# Antibody variants against a putative sheath terminator protein

The target was a putative sheath terminator protein, or possibly one domain of it: MLKIKPAAGKAIRDPLTMKLLASEGEEKPRNSFWIRRLAAGDVVEVGSTENTADDTDAAPKKRSKSK

The starting antibody Fv, numbered sequentially along each chain, was: VH: EVQLVESGGGLVQPGGSLRLSCAASGFTFSISTMNWVRQAPGKGLEWVGEIEPLTLDSTTHYAESVKGRFTISRDDSKNSLYLQMNSLKTEDTAVYYCARSGDGLVDPNGNLINDMPWGQGTTVTVSS VL: DIVMTQTPLSLSVTPGQPASISCKSSQSLLAGKGINFLNWVLQKPGQSPQRLIYFASKRDSGVPDRFSGSGSGTDFTLKISRVEAEDVGVYYCMQDIKGLTFGQGTKLEIK

The two are predicted to dock like this:
Amino acid sequence: MLKIKPAAGKAIRDPLTMKLLASEGEEKPRNSFWIRRLAAGDVVEVGSTENTADDTDAAPKKRSKSK
Amino acid sequence: EVQLVESGGGLVQPGGSLRLSCAASGFTFSISTMNWVRQAPGKGLEWVGEIEPLTLDSTTHYAESVKGRFTISRDDSKNSLYLQMNSLKTEDTAVYYCARSGDGLVDPNGNLINDMPWGQGTTVTVSS
Amino acid sequence: DIVMTQTPLSLSVTPGQPASISCKSSQSLLAGKGINFLNWVLQKPGQSPQRLIYFASKRDSGVPDRFSGSGSGTDFTLKISRVEAEDVGVYYCMQDIKGLTFGQGTKLEIK
């Protein structure tokens, strides 16, 4: 599962439910659809993996060092 | 069974127009990203463009070689994908394929959309 | 934009021998924390393209296990452990993270 939220200024719908992705984030399957949204900058990850080793250290959501 | 069937190819003069169709069946078309890919005679595969589902505003993206001349559209009520080609050039001569992207979505029937089916193609010839 | 470069562009292989095709992308295809958006597509003579490998190394349904993909980031390889007559055709690497982009193709022939 990925926990993701819309990037700043974006409104993103789930194609299966037609519902907008919650602004605080929600969990979605780790599939090509959602990963392409991450790669395009339409969504950003809400940090539950926290180590940020994949060059996401600059991501604003993961300022905690707890893990 | 998943099927994609292209139609509308033919012979057209430079500067002319042609509209291709791709009829889809056997999967939930409305949630799928669809592509047009072409192959000039004796050449490799070249992406033409894509159209995303309505939930992404049916957003289209195009290769630079066709921007401004080609328009991709979809009609989900007919399970159909379209390519409108205007201002055709001889270098647009190719077999045109439609293909569905694999997104890993599970459709309302529980089917995983992870494969990448291709149609059999339709031939466009642009010549004087 | 993403450029895909294949080598070699042509292979002539004795049946039963291995074959190897390299693909390099101008940008990393690694996304989503460890997924490489690199595919291998085969076009047999007179046929439509068909995908063989996705996510760099996963075989599509019905693809024989003599086909294997490897690599990450920008460098990828398709290997055929023992080439058979039905393997003839043109092999393309293809990225699918941002649109689709194909390599130039590698023509595989039996000698």

Every structure and outcome here was predicted by computer, and none was tested in the lab.

1. VH L105N + VL F37P came out behind in the prediction, so the starting antibody remained the working design. VH L105, in CDR-H3, had rested against target P15 and F33, while VL F37, in CDR-L1, had covered S32, I35 and R36 on a target helix. The variant could not be placed reliably on the target. Losing two large nonpolar side chains probably hurt, though their separate effects were unknown.

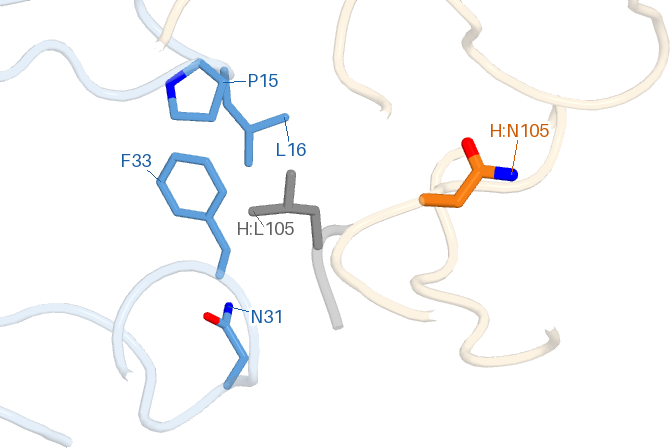
VH L105N laid onto the earlier pose, with the old side chain gray, the new one orange, and target P15, L16, N31 and F33 blue. In every panel, a dashed line is a polar contact in that particular model; a bond that most other predictions lack is treated as absent in the text.

2. With VL I97M, in CDR-L3, predicted affinity was lower, and the swap was dropped. The isoleucine had lain against target R36 and A39, whereas the methionine variant had no dependable binding pose. A stiff, branched side chain may have suited this helix surface better than a long, flexible one.

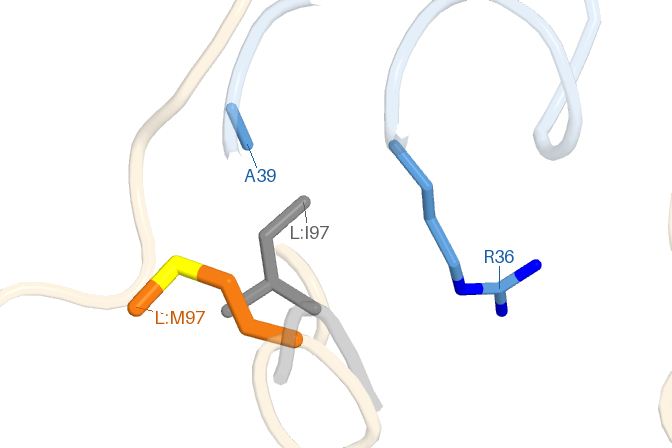
VL I97M beside target R36 and A39.

3. VH D103M + VL F55L was expected to enhance affinity and became the working design. In CDR-H3, methionine kept the aspartate's contact with target F33 but gave up its backbone hydrogen bonds to S32 and F33. In CDR-L2, leucine settled against target S32, which the phenylalanine had only grazed. The antibody shifted: VH T55 gained a backbone hydrogen bond with target R13, and VL K33 lost its links to target R30 and E45. Replacing a charge beside an aromatic ring with a nonpolar group plausibly helped, but neither swap was tried alone.

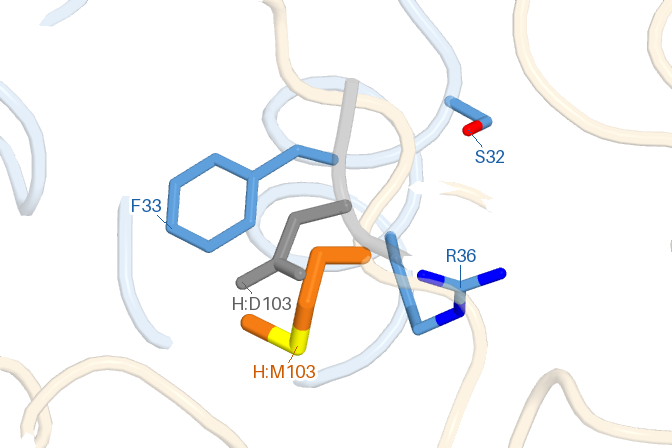
VH D103M with target S32, F33 and R36.

4. VL F37T was predicted to be very damaging and was discarded. The CDR-L1 ring had spanned target S32, I35 and R36, and no reliable complex emerged without it. Small, polar threonine probably could not cover that stretch of helix, a reading that also fitted the earlier proline variant.

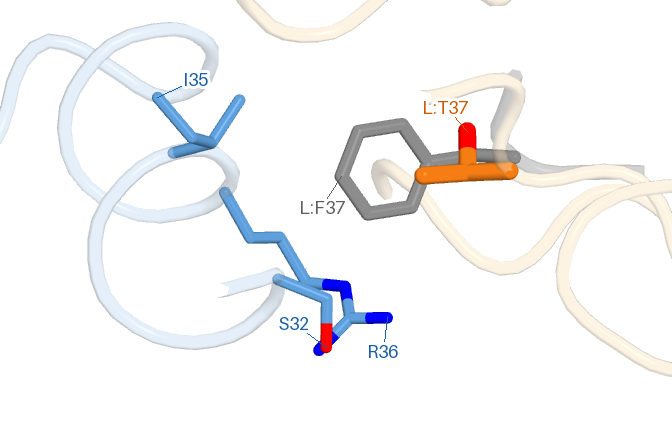
VL F37T laid onto the earlier pose, near target S32, I35 and R36.

5. VH L56Y + VL I97L came out far behind in the prediction. VH L56, in CDR-H2, had sat among target I12, F33 and R37, and VL I97 had met target A39. The variant's placement was too uncertain to assign new contacts. Tyrosine may have been too bulky, or leucine poorly shaped for its spot, and neither was kept.

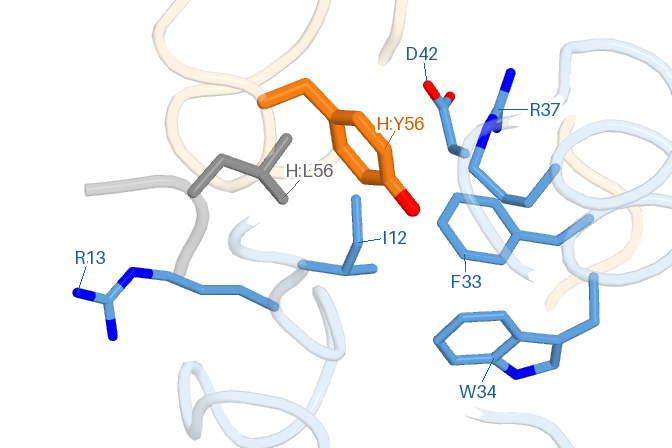
VH L56Y among target I12, R13, F33, W34, R37 and D42.

6. VH G104A + VL G34P was expected to reduce affinity and was set aside. The CDR-H3 glycine had brushed target N31, S32 and F33; in a shifted pose, alanine brushed only S32. VL position 34, in CDR-L1, made no consistent contact either way. Glycine allows backbone shapes that other residues resist, so either swap might have strained its loop.

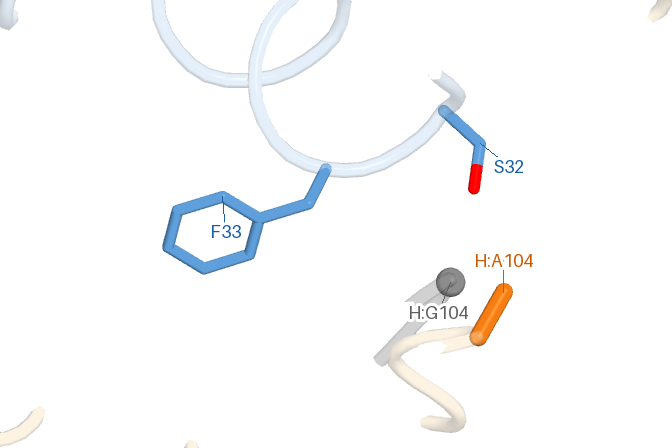
VH G104A next to target S32 and F33.

7. For VH L56I, predicted affinity was higher, and the swap joined the working design. This CDR-H2 side chain still met target F33 and R37 but traded I12 for D42. Elsewhere, the VH G102 backbone gained a hydrogen bond to target R36, and VL I35 moved from target I35 to N31. Since leucine and isoleucine are equally large and both nonpolar, the gain probably came from shape.

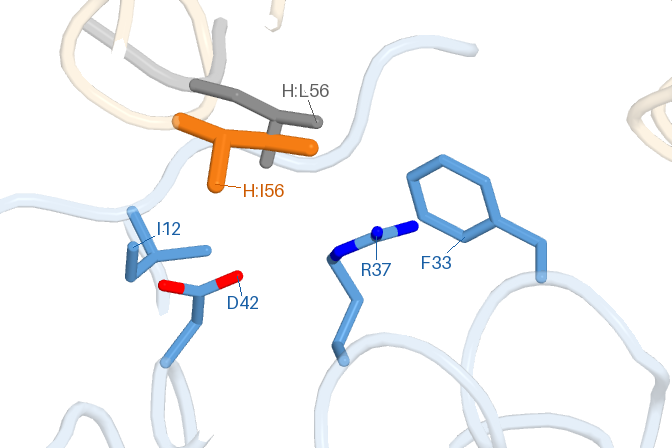
VH L56I with target I12, F33, R37 and D42.

8. VH D57W, in CDR-H2, was expected to reduce affinity sharply and was rejected. The aspartate had only skimmed target K10 and A11, yet the tryptophan variant had no trustworthy pose. Such light contacts explained little, although a negative charge near the lysine, or simply a smaller side chain, may have mattered.

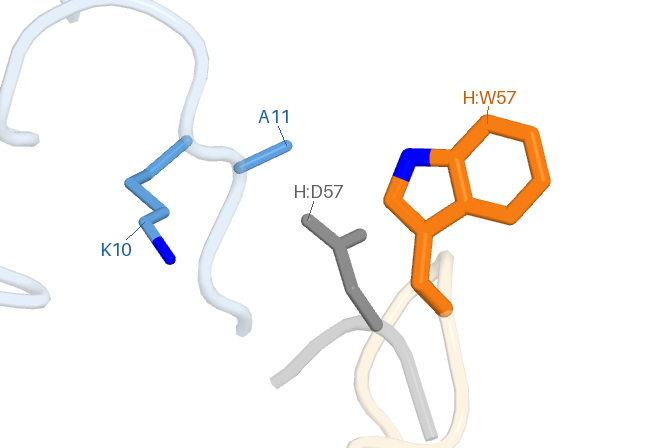
VH D57W near target K10 and A11.

9. VH M103Q + VH V106Y, both in CDR-H3, came out behind in the prediction, leaving the working design unchanged. Methionine had pressed against target F33, whereas glutamine made only glancing contact with it and S32. Tyrosine, like valine, hardly reached target L16. As the pose moved, VL I35 regained target I35, but VH G102 lost its bond to target R36. Polar glutamine may have been a poorer partner for the target's ring, though the tyrosine could also have contributed.

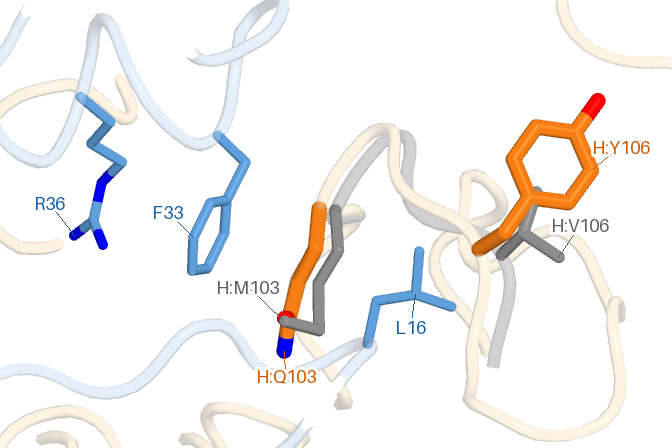
VH M103Q + VH V106Y with target L16, F33 and R36.

10. VH T55L + VH V106Y was predicted to be damaging and was not carried forward. In CDR-H2, leucine kept threonine's backbone bond to target R13 and its contacts with R13 and M18, then added P15 and F33. Tyrosine met target P60 where valine had grazed L16. The pose changed, and VL I35 left target N31. Extra contacts evidently did not guarantee a better fit; either larger side chain might have nudged the antibody out of position.

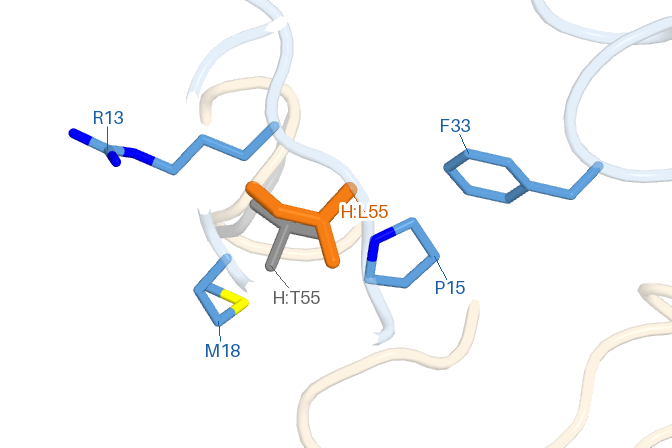
VH T55L, with the old binder laid onto the new pose, beside target R13, P15, M18 and F33.

11. VH M103Y gave lower predicted affinity, so methionine stayed. Tyrosine abandoned target F33 to lie against R36 and hydrogen-bond with it. In the altered pose, target R36 lost its bond to VH G102 and its salt bridge to VL D96, and VH L105 left target P15, although VL I35 regained target I35. The new hydrogen bond seemed a poor exchange for the existing network around the arginine.

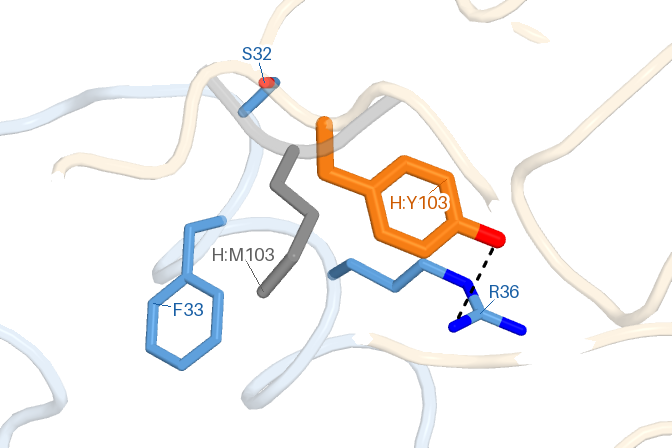
VH M103Y, with the old binder laid onto the new pose, near target S32, F33 and R36.

12. VH I31L + VL I97L fell far behind in the prediction, and both swaps were dropped. VH position 31, in CDR-H1, still touched target P15, VL position 97 still touched target A39, and VL I35 picked up target I35. The contacts did not explain the loss. Every variant that replaced VL I97 had fared worse, but leucine was never tested there alone.

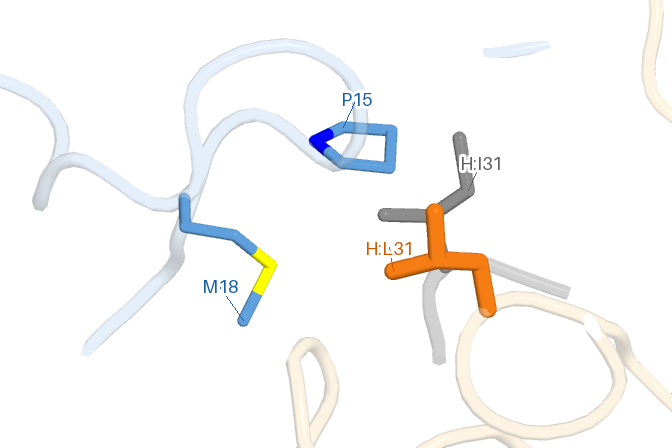
VH I31L beside target P15 and M18.

13. VH T55A was predicted to be highly advantageous and entered the working design. Alanine preserved the contact and backbone bond with target R13, while exchanging M18 for P15. The antibody repositioned: VH L54 took up target M18, VH M103 formed a backbone hydrogen bond with target F33, and VH V106 reached target P60. VH E52 no longer sat near the like charge of target D42, and VL I35 lost target N31. A smaller side chain probably let the loops seat better, consistent with the poorer result of the pair that put leucine here.

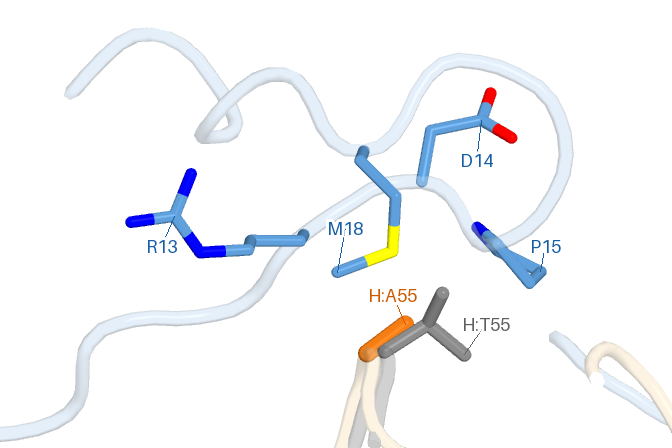
VH T55A, with the old binder laid onto the new pose, among target R13, D14, P15 and M18.

14. With VH G104H + VH N111H, both in CDR-H3, predicted affinity was much lower, and the working design stood. The glycine's backbone had bonded to target N31; histidine instead touched and hydrogen-bonded to S32. The pose moved, costing VH M103 its backbone bond and separating VH L105 and V106 from target P15 and P60. VH position 111 had no lasting contact before or after. Together with the earlier alanine variant, this suggested little room at VH position 104, though neither variant isolated that position.

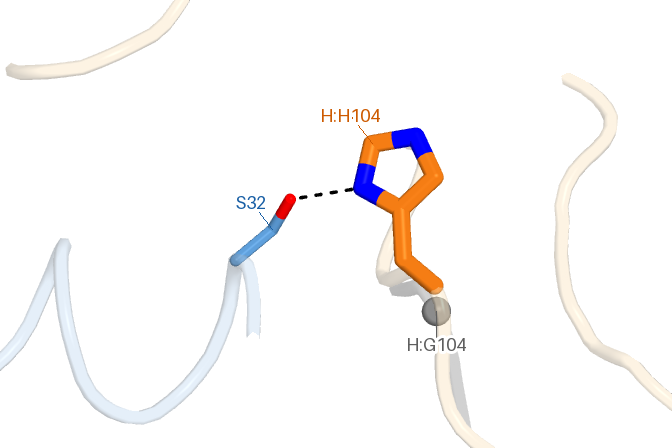
VH G104H, with the old binder laid onto the new pose, next to target S32.

15. VH N114Y, in CDR-H3, was expected to reduce affinity greatly and was discarded. Asparagine had hydrogen-bonded to the backbone of target D57, while tyrosine found no stable partner. With the accompanying shift, VH L112 lost target D57 and A58, and VH V106 lost target P60. The small amide may have held this target loop against CDR-H3.

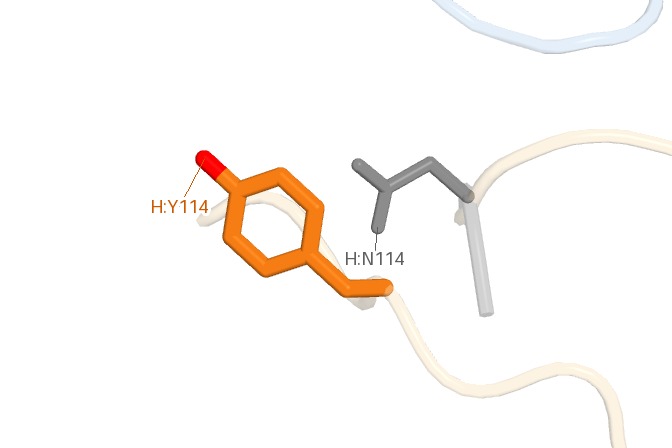
VH N114Y, with the old binder laid onto the new pose and no target residue close enough to draw.

The top-ranked design carried VH T55A + VH L56I + VH D103M + VL F55L. It came out far ahead of the start in the prediction, with a confidently modelled interface.

Its sequence was: VH: EVQLVESGGGLVQPGGSLRLSCAASGFTFSISTMNWVRQAPGKGLEWVGEIEPLAIDSTTHYAESVKGRFTISRDDSKNSLYLQMNSLKTEDTAVYYCARSGMGLVDPNGNLINDMPWGQGTTVTVSS VL: DIVMTQTPLSLSVTPGQPASISCKSSQSLLAGKGINFLNWVLQKPGQSPQRLIYLASKRDSGVPDRFSGSGSGTDFTLKISRVEAEDVGVYYCMQDIKGLTFGQGTKLEIK

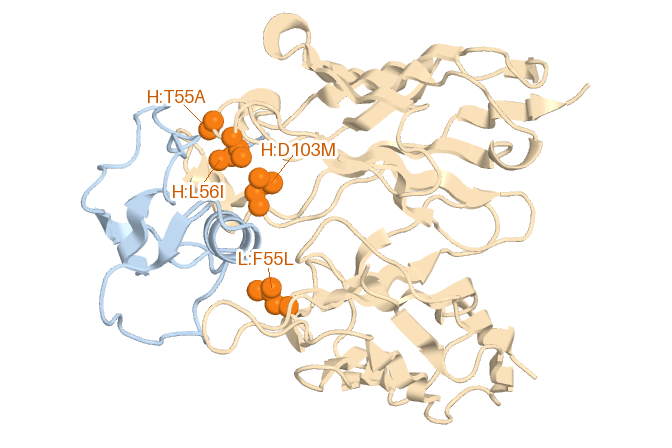
The whole final complex, with the target pale blue, the binder pale orange and the side chains that differ from the start as orange spheres.

Against this target, the predictions favored nonpolar cover for P15 and F33, supplied by VH I31, A55, I56, M103 and L105. They preferred a small residue at VH 55, isoleucine at VH 56, and methionine over tyrosine at VH 103. Along the target helix from S32 to A39, they favored an aromatic ring at VL 37 and isoleucine at VL 97. Acidic VL D96 and VH E52 paired with target R36 and R37, though neither was varied. The target loop from D57 to P60 was met by nonpolar VH V106 and L112 and a small hydrogen-bonding residue, VH N114.

The predictions argued against bulky aromatics at VH 57, 103 and 114, and against removing the VL F37 ring. Less certainly, because the swaps came in pairs, they also disfavored tyrosine at VH 56 or 106 and replacing VH G104.